# Binder Meets Target: A Walk Through Side Chains at One Interface

The target is a putative Se/S carrier protein-like domain-containing protein from a hydrothermal vent metagenome.

Target sequence: MMSKKFIVVFISTHETMKAERAFKEGGVKVRTTTRPRTIDSNCQLALTFKDDELDKIVAITKKQSLSGAGFFRQGEGGLWERLDIP

Starting binder sequence: GPKLEFIETNELEKDGKEIEAKFYKTKEELLDVKEMKGVIFDGKSYYYKIDGNIVYLYSESLKQYYLIEANISDHMYFVAAKAIAKVNYLENQ

The two are predicted to dock like this:
Amino acid sequence: MMSKKFIVVFISTHETMKAERAFKEGGVKVRTTTRPRTIDSNCQLALTFKDDELDKIVAITKKQSLSGAGFFRQGEGGLWERLDIP
Amino acid sequence: GPKLEFIETNELEKDGKEIEAKFYKTKEELLDVKEMKGVIFDGKSYYYKIDGNIVYLYSESLKQYYLIEANISDHMYFVAAKAIAKVNYLENQ
Repeated sequence: MMSKKFIVVFISTHETMKAERAFKEGGVKVRTTTRPRTIDSNCQLALTFKDDELDKIVAITKKQSLSGAGFFRQGEGGLWERLDIP
Repeated sequence: GPKLEFIETNELEKDGKEIEAKFYKTKEELLDVKEMKGVIFDGKSYYYKIDGNIVYLYSESLKQYYLIEANISDHMYFVAAKAIAKVNYLENQ
């Protein structure tokens, strides 16, 4: 099985760009992508990352109080599984 | 040629393809705005033109030209959309 891919969405494009900057400043590898149609969000952009970055991304999201974060793991058939991250 | 200031490399992904886009700015006029396509994003005017793997971008509110050079020529409308979102974010800090 290949390394799992994750996606995080935020409440707005502005919050997404703020998050991207914070992740890059924290040394975390992320890529900007289009939000999958199966994920409900007002923002057309999302950030994708690999499983070895998840813990850092969650920590930075909380530290920076980034709004409305929703975390998803890539599933089968183009589906995304929502993660229950407190 | 124009005097470009490197800002950062933007990393994107679309349809399973990884994209690296080098992002530059300059005060020099890169293109006549009449040759560019105008859009409104978050209440502000931007102009862009796609030429192969290059996006020319102008922010009307900042009076600032940008150049984005991608490592591929696919998905350049997505590259342009990300560049506009980034510039808008920088304007509103």

Nobody has made or tested any of these binders; every structure and every outcome I describe was computed, not measured.

## 1. E to W at position 8, L to Q at position 12

The first candidate changed two neighbors on the binder's first strand. E8 sat close to the target's E20, two negative charges side by side. L12 gave a backbone hydrogen bond to the target's R31. The substitutions were E to W at position 8 and L to Q at position 12.

With both in place, binding was predicted to come out far weaker than for the baseline, so the starting design stayed. The model offered no trustworthy placement for this variant, so its new contacts can't be read. Nor can we say which substitution did the damage.

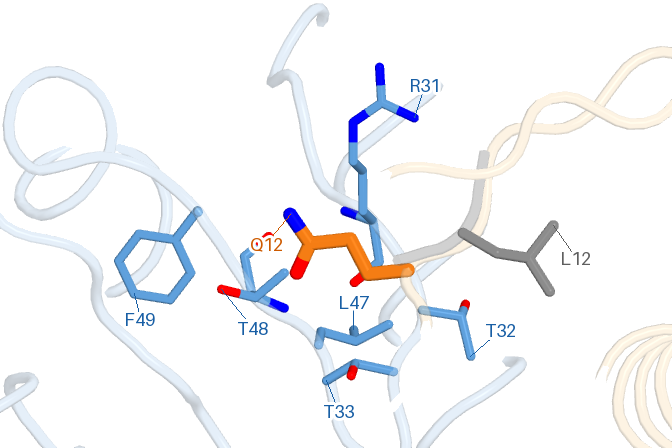
L to Q at position 12, laid onto the earlier design's pose near target residues R31, T32 and T48; the old side chain is gray, the new one orange and the target's residues blue. Only one of the repeated predictions is pictured each time, with dashes for its possible hydrogen bonds; some don't hold up in repeat predictions, and the text doesn't count them.

## 2. E to H at position 13

Next came a single substitution on the same strand, E to H at position 13. E13 was busy: it made a salt bridge with the target's K5, lay against R31 and T48, and paired through its backbone with T32 and T33.

The H variant bound the target far worse, probably, and the baseline was kept. Again there was no dependable pose to inspect. A likely reason is charge: histidine lacks glutamate's full negative charge, which had been facing the target's K5.

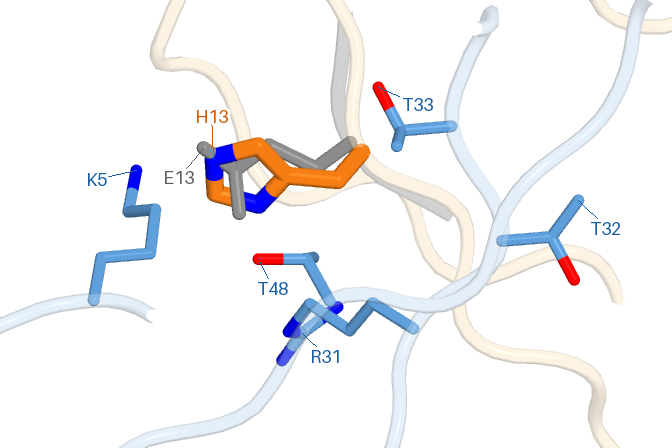
E to H at position 13, laid onto the earlier design's pose, with target residues K5, R31, T32, T33 and T48.

## 3. K to Y at position 14, S to P at position 73

This candidate paired K to Y at position 14, at the end of the first strand, with S to P at position 73, in a loop. K14 hydrogen-bonded to the target's T34 and lay against it. S73 had no lasting contact with the target.

The predicted outcome of the pair for engagement of the target was an improvement, and both substitutions were carried into the new baseline. Y14 gave up the hydrogen bond but still rested on T34, while P73 touched nothing on the target. The tyrosine's broad aromatic ring may have suited T34, though the two changes were never separated.

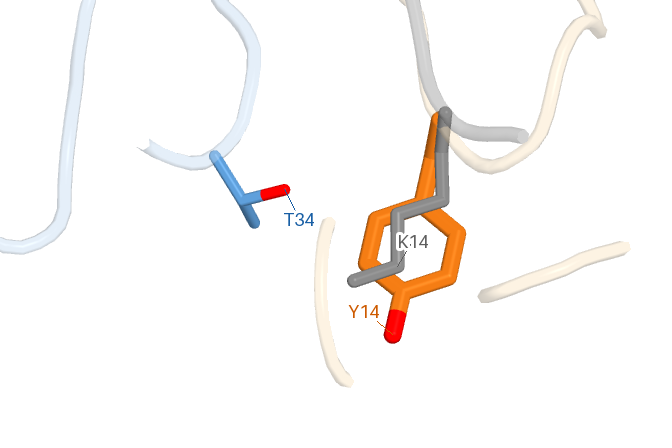
K to Y at position 14, beside target residue T34.

## 4. E to K at position 60, Y to E at position 77

Here both substitutions lay away from the contact surface: E to K at position 60, in a loop, and Y to E at position 77, on the binder's helix. Neither old residue had a stable contact with the target.

Predicted binding affinity following this pair turned out higher, and both changes joined the baseline. Yet K60 and E77 didn't reach the target either. The contacts don't explain the gain, and I'd rather leave it open than invent a reason.

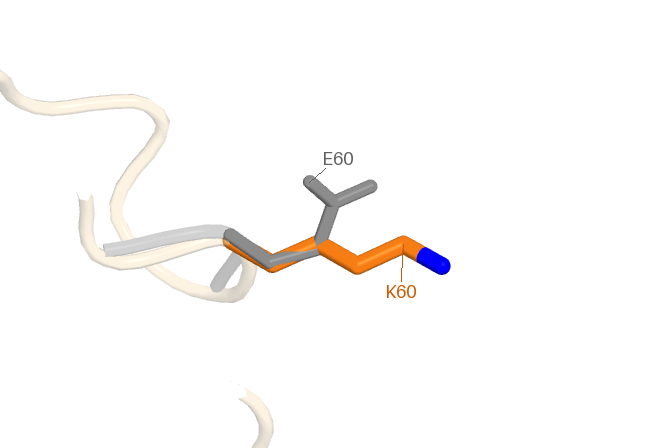
E to K at position 60, with no target residue close enough to be drawn.

## 5. E to K at position 11, E to T at position 18

Back at the interface, the substitutions were E to K at position 11 and E to T at position 18, on the first and second strands. E11 held a salt bridge with the target's K24, lay along R31 and paired through its backbone with T32. E18 both packed against R31 and formed a salt bridge with it.

Against the baseline, this candidate likely lost on binding, and by a wide margin; the baseline stood. The variant's pose was too uncertain to read. Still, the pair removed two negative charges and added a positive one near the target's K24 and R31, so repulsion is a reasonable suspicion.

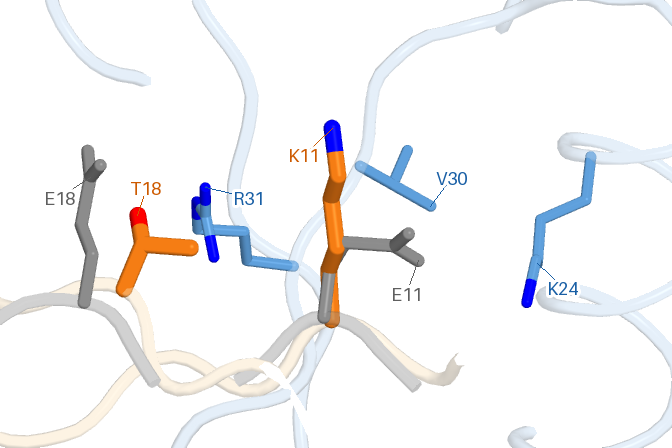
E to K at position 11 and E to T at position 18, laid onto the earlier design's pose, with target residues K24, V30 and R31.

## 6. L to V at position 12, E to L at position 13

Two adjacent strand residues changed together: L to V at position 12 and E to L at position 13. L12 contributed its backbone hydrogen bond to the target's R31. E13 contributed the salt bridge with K5, packing on R31 and T48, and backbone pairing with T32 and T33.

Entry — L to V at 12 with E to L at 13, binder against the target: a large predicted regression from the baseline, which was retained. This time the pose was readable. L13 kept the packing and the backbone pairing but lost the salt bridge with K5. V12 made only glancing contact with R31 and T32, and E18, I19 and E20 on the second strand all lost their contacts with R31. The missing charge at position 13 probably contributed, since leucine cannot replace a salt bridge.

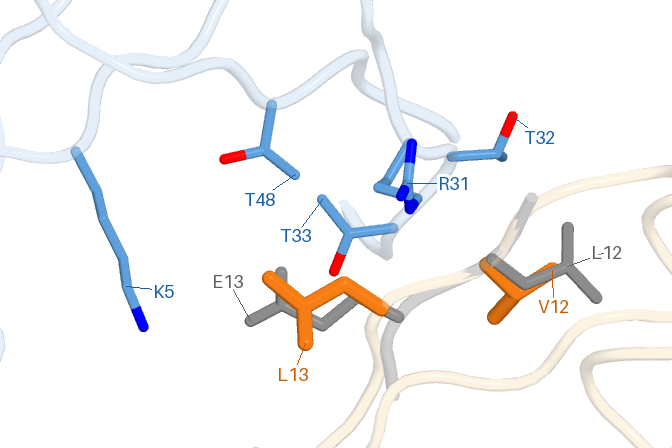
L to V at position 12 and E to L at position 13, with target residues K5, R31, T32, T33 and T48.

## 7. L to M at position 12

Now position 12 changed alone, L to M. The baseline L12 still had that backbone hydrogen bond to the target's R31.

With methionine there, binding was predicted to come out about equal to the baseline, and the substitution wasn't carried forward. M12 grazed R31 and T32 without the old hydrogen bond. I19's backbone bond and E20's salt bridge, both to R31, disappeared too. That the prediction held level despite these losses may reflect how alike leucine and methionine are: both nonpolar, and similar in size.

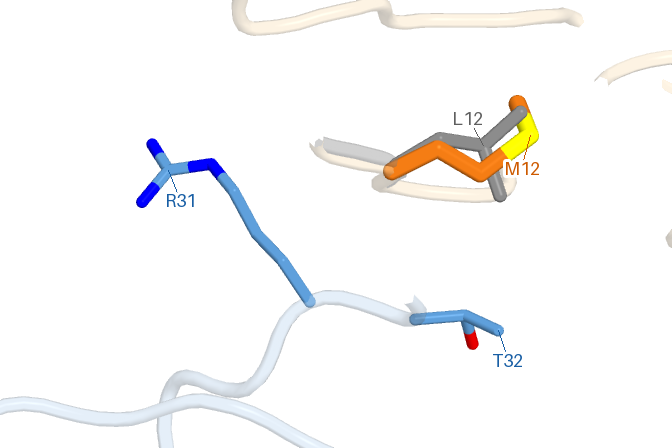
L to M at position 12, with target residues R31 and T32.

## 8. L to S at position 12, Y to Q at position 89

This candidate joined L to S at position 12 with Y to Q at position 89, far along the helix. L12 had its backbone bond to the target's R31. Y89 lay across H14, M17 and K18 on one of the target's helices.

The double variant bound the target far worse, probably, and the baseline remained. No believable pose came with it. Losing the aromatic ring at position 89 could have cost packing on the target's helix, but the serine at position 12 is just as open to blame.

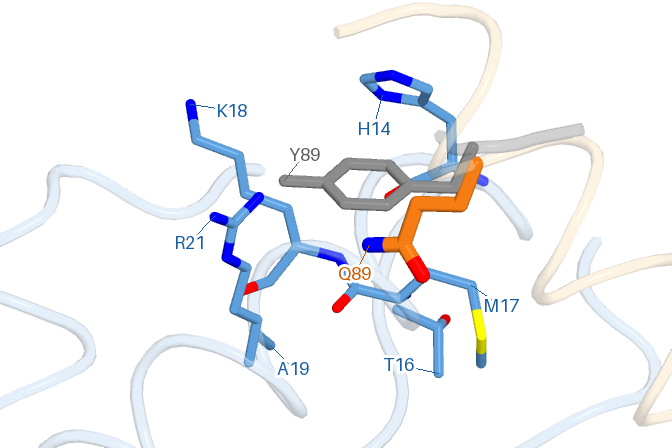
Y to Q at position 89, laid onto the earlier design's pose, with target residues H14, M17, K18 and R21.

## 9. F to Y at position 78, K to I at position 82

Two helix residues changed here: F to Y at position 78 and K to I at position 82. F78 packed on the target's T32, T33 and T34. K82 packed on M17 and T32, hydrogen-bonded to T32 and made a salt bridge with E20.

The predicted outcome for engagement of the target was a heavy loss, so neither change was kept. Y78 hydrogen-bonded to the backbone of T32 and still packed on T34. I82 moved its contact to L45. On the first strand, N10 gained a hydrogen bond to E20, and E11 exchanged its K24 salt bridge for one with R31. Those gains evidently didn't compensate. One plausible cost is that isoleucine, being nonpolar, had no answer to the charge on the target's E20.

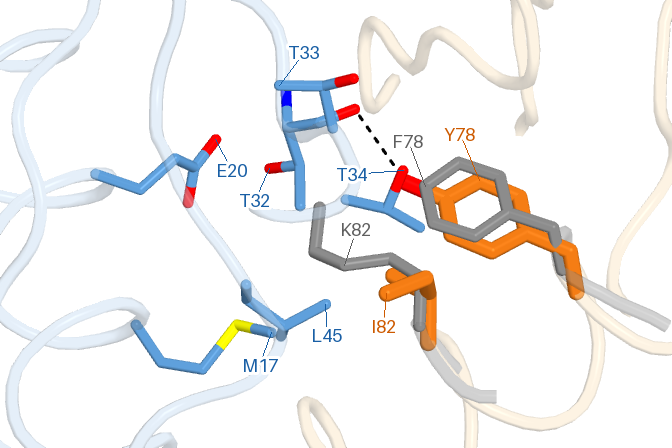
F to Y at position 78 and K to I at position 82, with target residues M17, E20, T32, T34 and L45.

## 10. E to K at position 20

A single substitution followed on the second strand, E to K at position 20. The binder's E20 made a salt bridge with the target's R31.

Predicted binding affinity following this change turned out much lower, and the baseline was unchanged. The model couldn't settle on a pose. The simplest inference is charge reversal: an attractive pair became two positive charges facing each other.

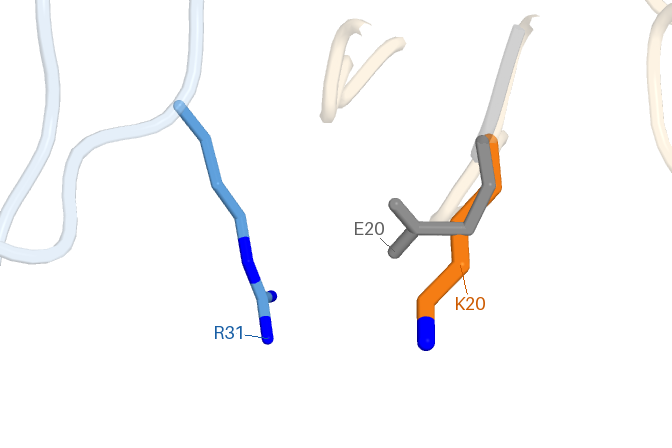
E to K at position 20, near target residue R31.

## 11. K to Y at position 82

Position 82 came up again, this time alone: K to Y. The lysine still packed on the target's M17 and T32, hydrogen-bonded to T32 and made its salt bridge with E20.

Against the baseline, the tyrosine likely won on binding, and it became part of the new baseline. Y82 packed on M17, E20 and T32 and hydrogen-bonded to E20. Elsewhere, E11 switched its salt bridge from K24 to R31, while I19 and the binder's E20 lost their contacts with R31. Tyrosine probably suited the spot because it combines an aromatic surface with a polar group.

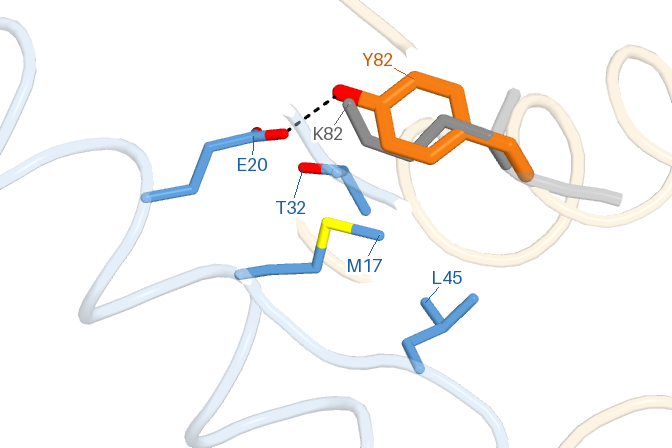
K to Y at position 82, with target residues M17, E20, T32 and L45.

## 12. F to N at position 41

On the third strand, the substitution was F to N at position 41. F41 packed on the target's T13, its only listed contact.

Entry — F to N at 41, binder against the target: no predicted change from the baseline, which carried on without it. N41 made no lasting contact with the target. The contact with T13 therefore seems to have counted for little.

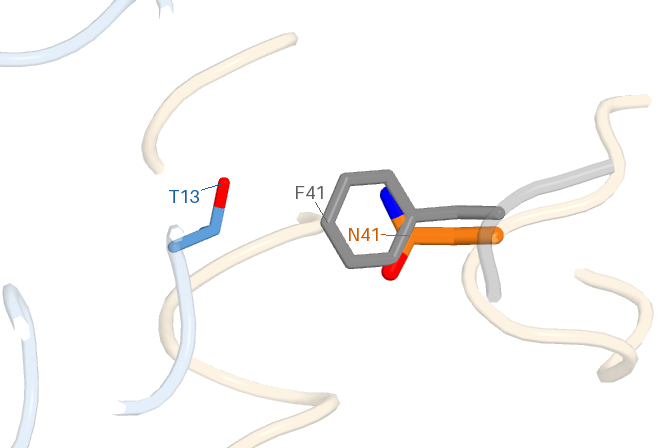
F to N at position 41, near target residue T13.

## 13. E to D at position 13, F to V at position 78

This pair trimmed two side chains: E to D at position 13 and F to V at position 78. E13 had its K5 salt bridge, its packing on R31 and T48, and its backbone pairing. F78 now packed on the target's T33 and T34.

With both shortened, binding was predicted to come out weaker than for the baseline, and neither was kept. D13 preserved the salt bridge and the backbone pairing but no longer reached T48. V78 only brushed T34, though Y14 picked up packing on T33. Smaller side chains covering less of the target is a fair guess at the cause.

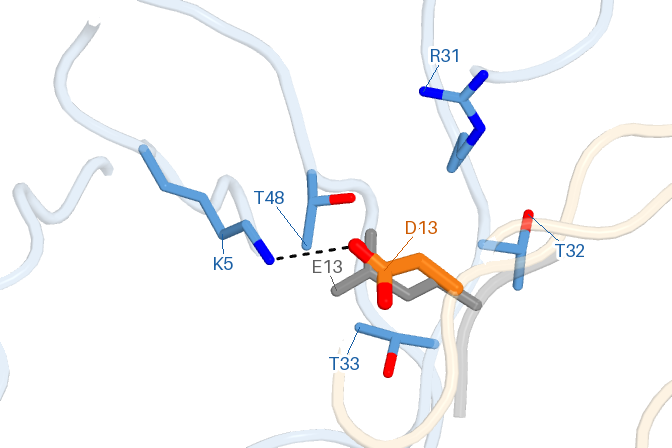
E to D at position 13, with target residues K5, R31, T32, T33 and T48.

## 14. L to E at position 12, E to I at position 18

The next substitutions were L to E at position 12 and E to I at position 18. L12 offered its backbone bond to the target's R31, and E18 packed on R31 and bridged to it.

This variant bound the target far worse, probably, and the baseline held. I18 still packed on R31 but without the salt bridge, and E12 only skimmed T32. New salt bridges appeared from E8 to K24 and from E13 to R31, yet the prediction fell sharply. Losing E18's charge opposite R31 may be part of the reason.

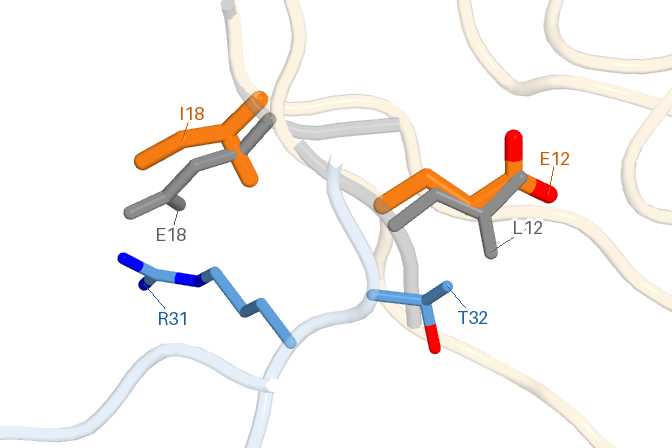
L to E at position 12 and E to I at position 18, with target residues R31 and T32.

## 15. N to Q at position 10, Y to I at position 14

Both ends of the first strand's contact stretch changed: N to Q at position 10 and Y to I at position 14. N10 hydrogen-bonded to the target's K24, and Y14 packed on T34.

The predicted outcome for engagement of the target was a loss, so both were dropped. Q10 packed on E20 instead of bonding to K24. I14 had only faint contact with T33 and T34, perhaps because isoleucine lacks tyrosine's broad ring. E8 no longer crowded the target's E20, but L12's backbone bond to R31 was gone.

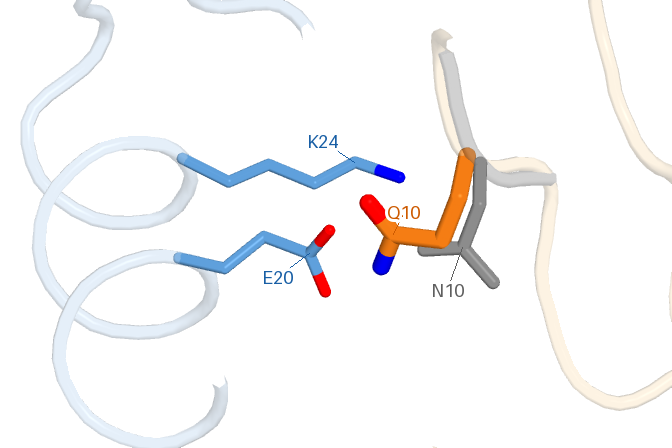
N to Q at position 10, with target residues E20 and K24.

## 16. F to N at position 78, Y to W at position 82

The helix pair returned with F to N at position 78 and Y to W at position 82. F78 packed on the target's T33 and T34; Y82 packed on M17, E20 and T32 and hydrogen-bonded to E20.

Predicted binding affinity following these changes turned out lower, and the baseline stayed. N78 hydrogen-bonded to T34 in place of packing. W82 kept only T32, and K86 lost its salt bridge with E20. Tryptophan is aromatic too, but larger than tyrosine and without its hydroxyl, which may be why the contact with E20 didn't survive.

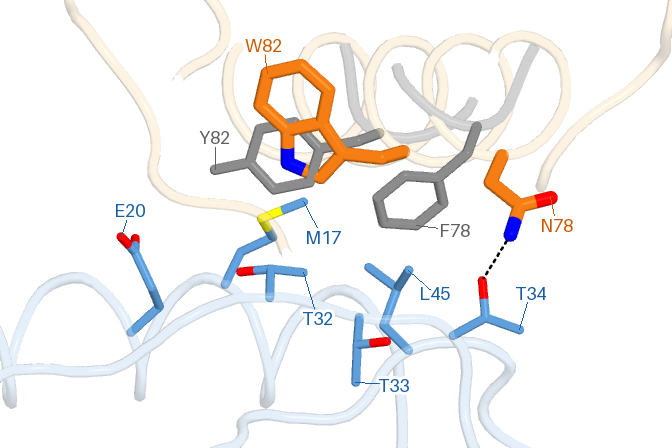
F to N at position 78 and Y to W at position 82, with target residues M17, E20, T32, T33 and T34.

## 17. E to M at position 11, Y to H at position 14

This candidate combined E to M at position 11 with Y to H at position 14. E11 packed on the target's R31, bridged to it and paired through its backbone with T32. Y14 packed on T34.

Against the baseline, the pair likely tied on binding, and it was not adopted. M11 kept only the backbone pairing. H14 hydrogen-bonded to T34, while L12 lost its bond to R31 and F78 its packing on T34. Histidine's polar contact may have offset some losses, but the pair can't tell us.

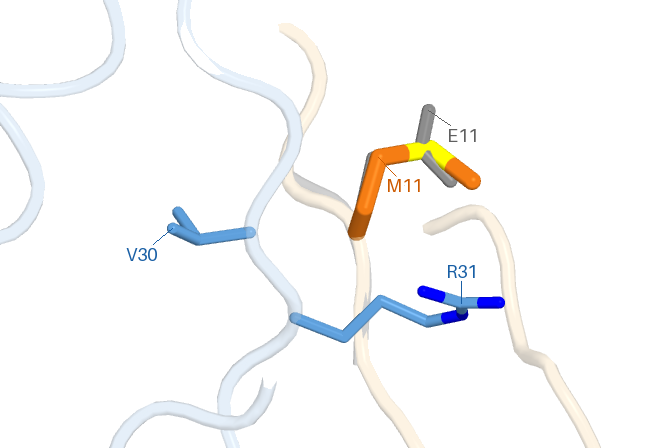
E to M at position 11, with target residues V30 and R31.

## The best design

The overall best was the baseline after K to Y at position 82. It also carried K to Y at 14, S to P at 73, E to K at 60 and Y to E at 77, and was predicted to bind far better than the start.

Final binder sequence: GPKLEFIETNELEYDGKEIEAKFYKTKEELLDVKEMKGVIFDGKSYYYKIDGNIVYLYSKSLKQYYLIEANIPDHMEFVAAYAIAKVNYLENQ

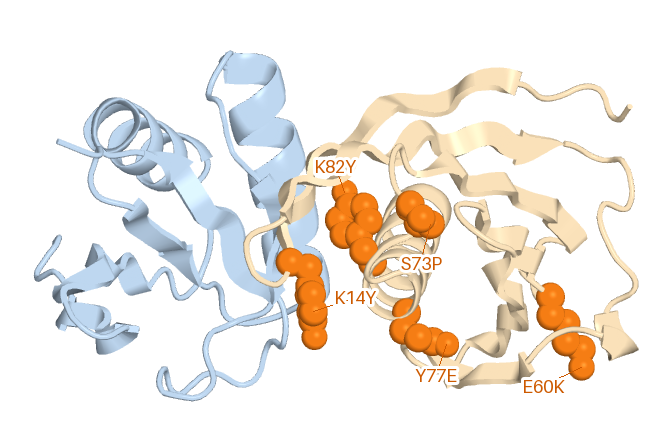
The whole final complex, target pale blue and binder pale orange, with the side chains that differ from the start as orange spheres.

## What this target wants from a binder

The predictions favor negative charge on the binder's strands, facing the target's K5 and R31. Position 13 is the clearest case: glutamate outperformed histidine alone, and leucine and aspartate in pairs. Position 20 also favors glutamate over lysine. Position 18 probably does too, though both of its replacements came with a partner. Position 11 looks more forgiving: methionine appeared in a tie, lysine in a heavy loss.

At position 12, leucine or methionine is the safer choice. The polar and charged replacements all accompanied large losses, but never alone.

On the helix, position 82 favors tyrosine, which can both pack on the target's M17 and T32 and hydrogen-bond to its E20. Phenylalanine at 78 and tyrosine at 89 are worth keeping for their packing, though no substitution there was tried alone. Tyrosine at 14 is a sensible partner for T34, with histidine a possible alternative. Position 41 seems free to vary.

What to avoid, then, is positive charge facing R31, and nonpolar side chains where a salt bridge with K5 or a polar contact with E20 is needed. And the gain from positions 60 and 77 is a reminder that the contacts don't account for everything the predictions reward.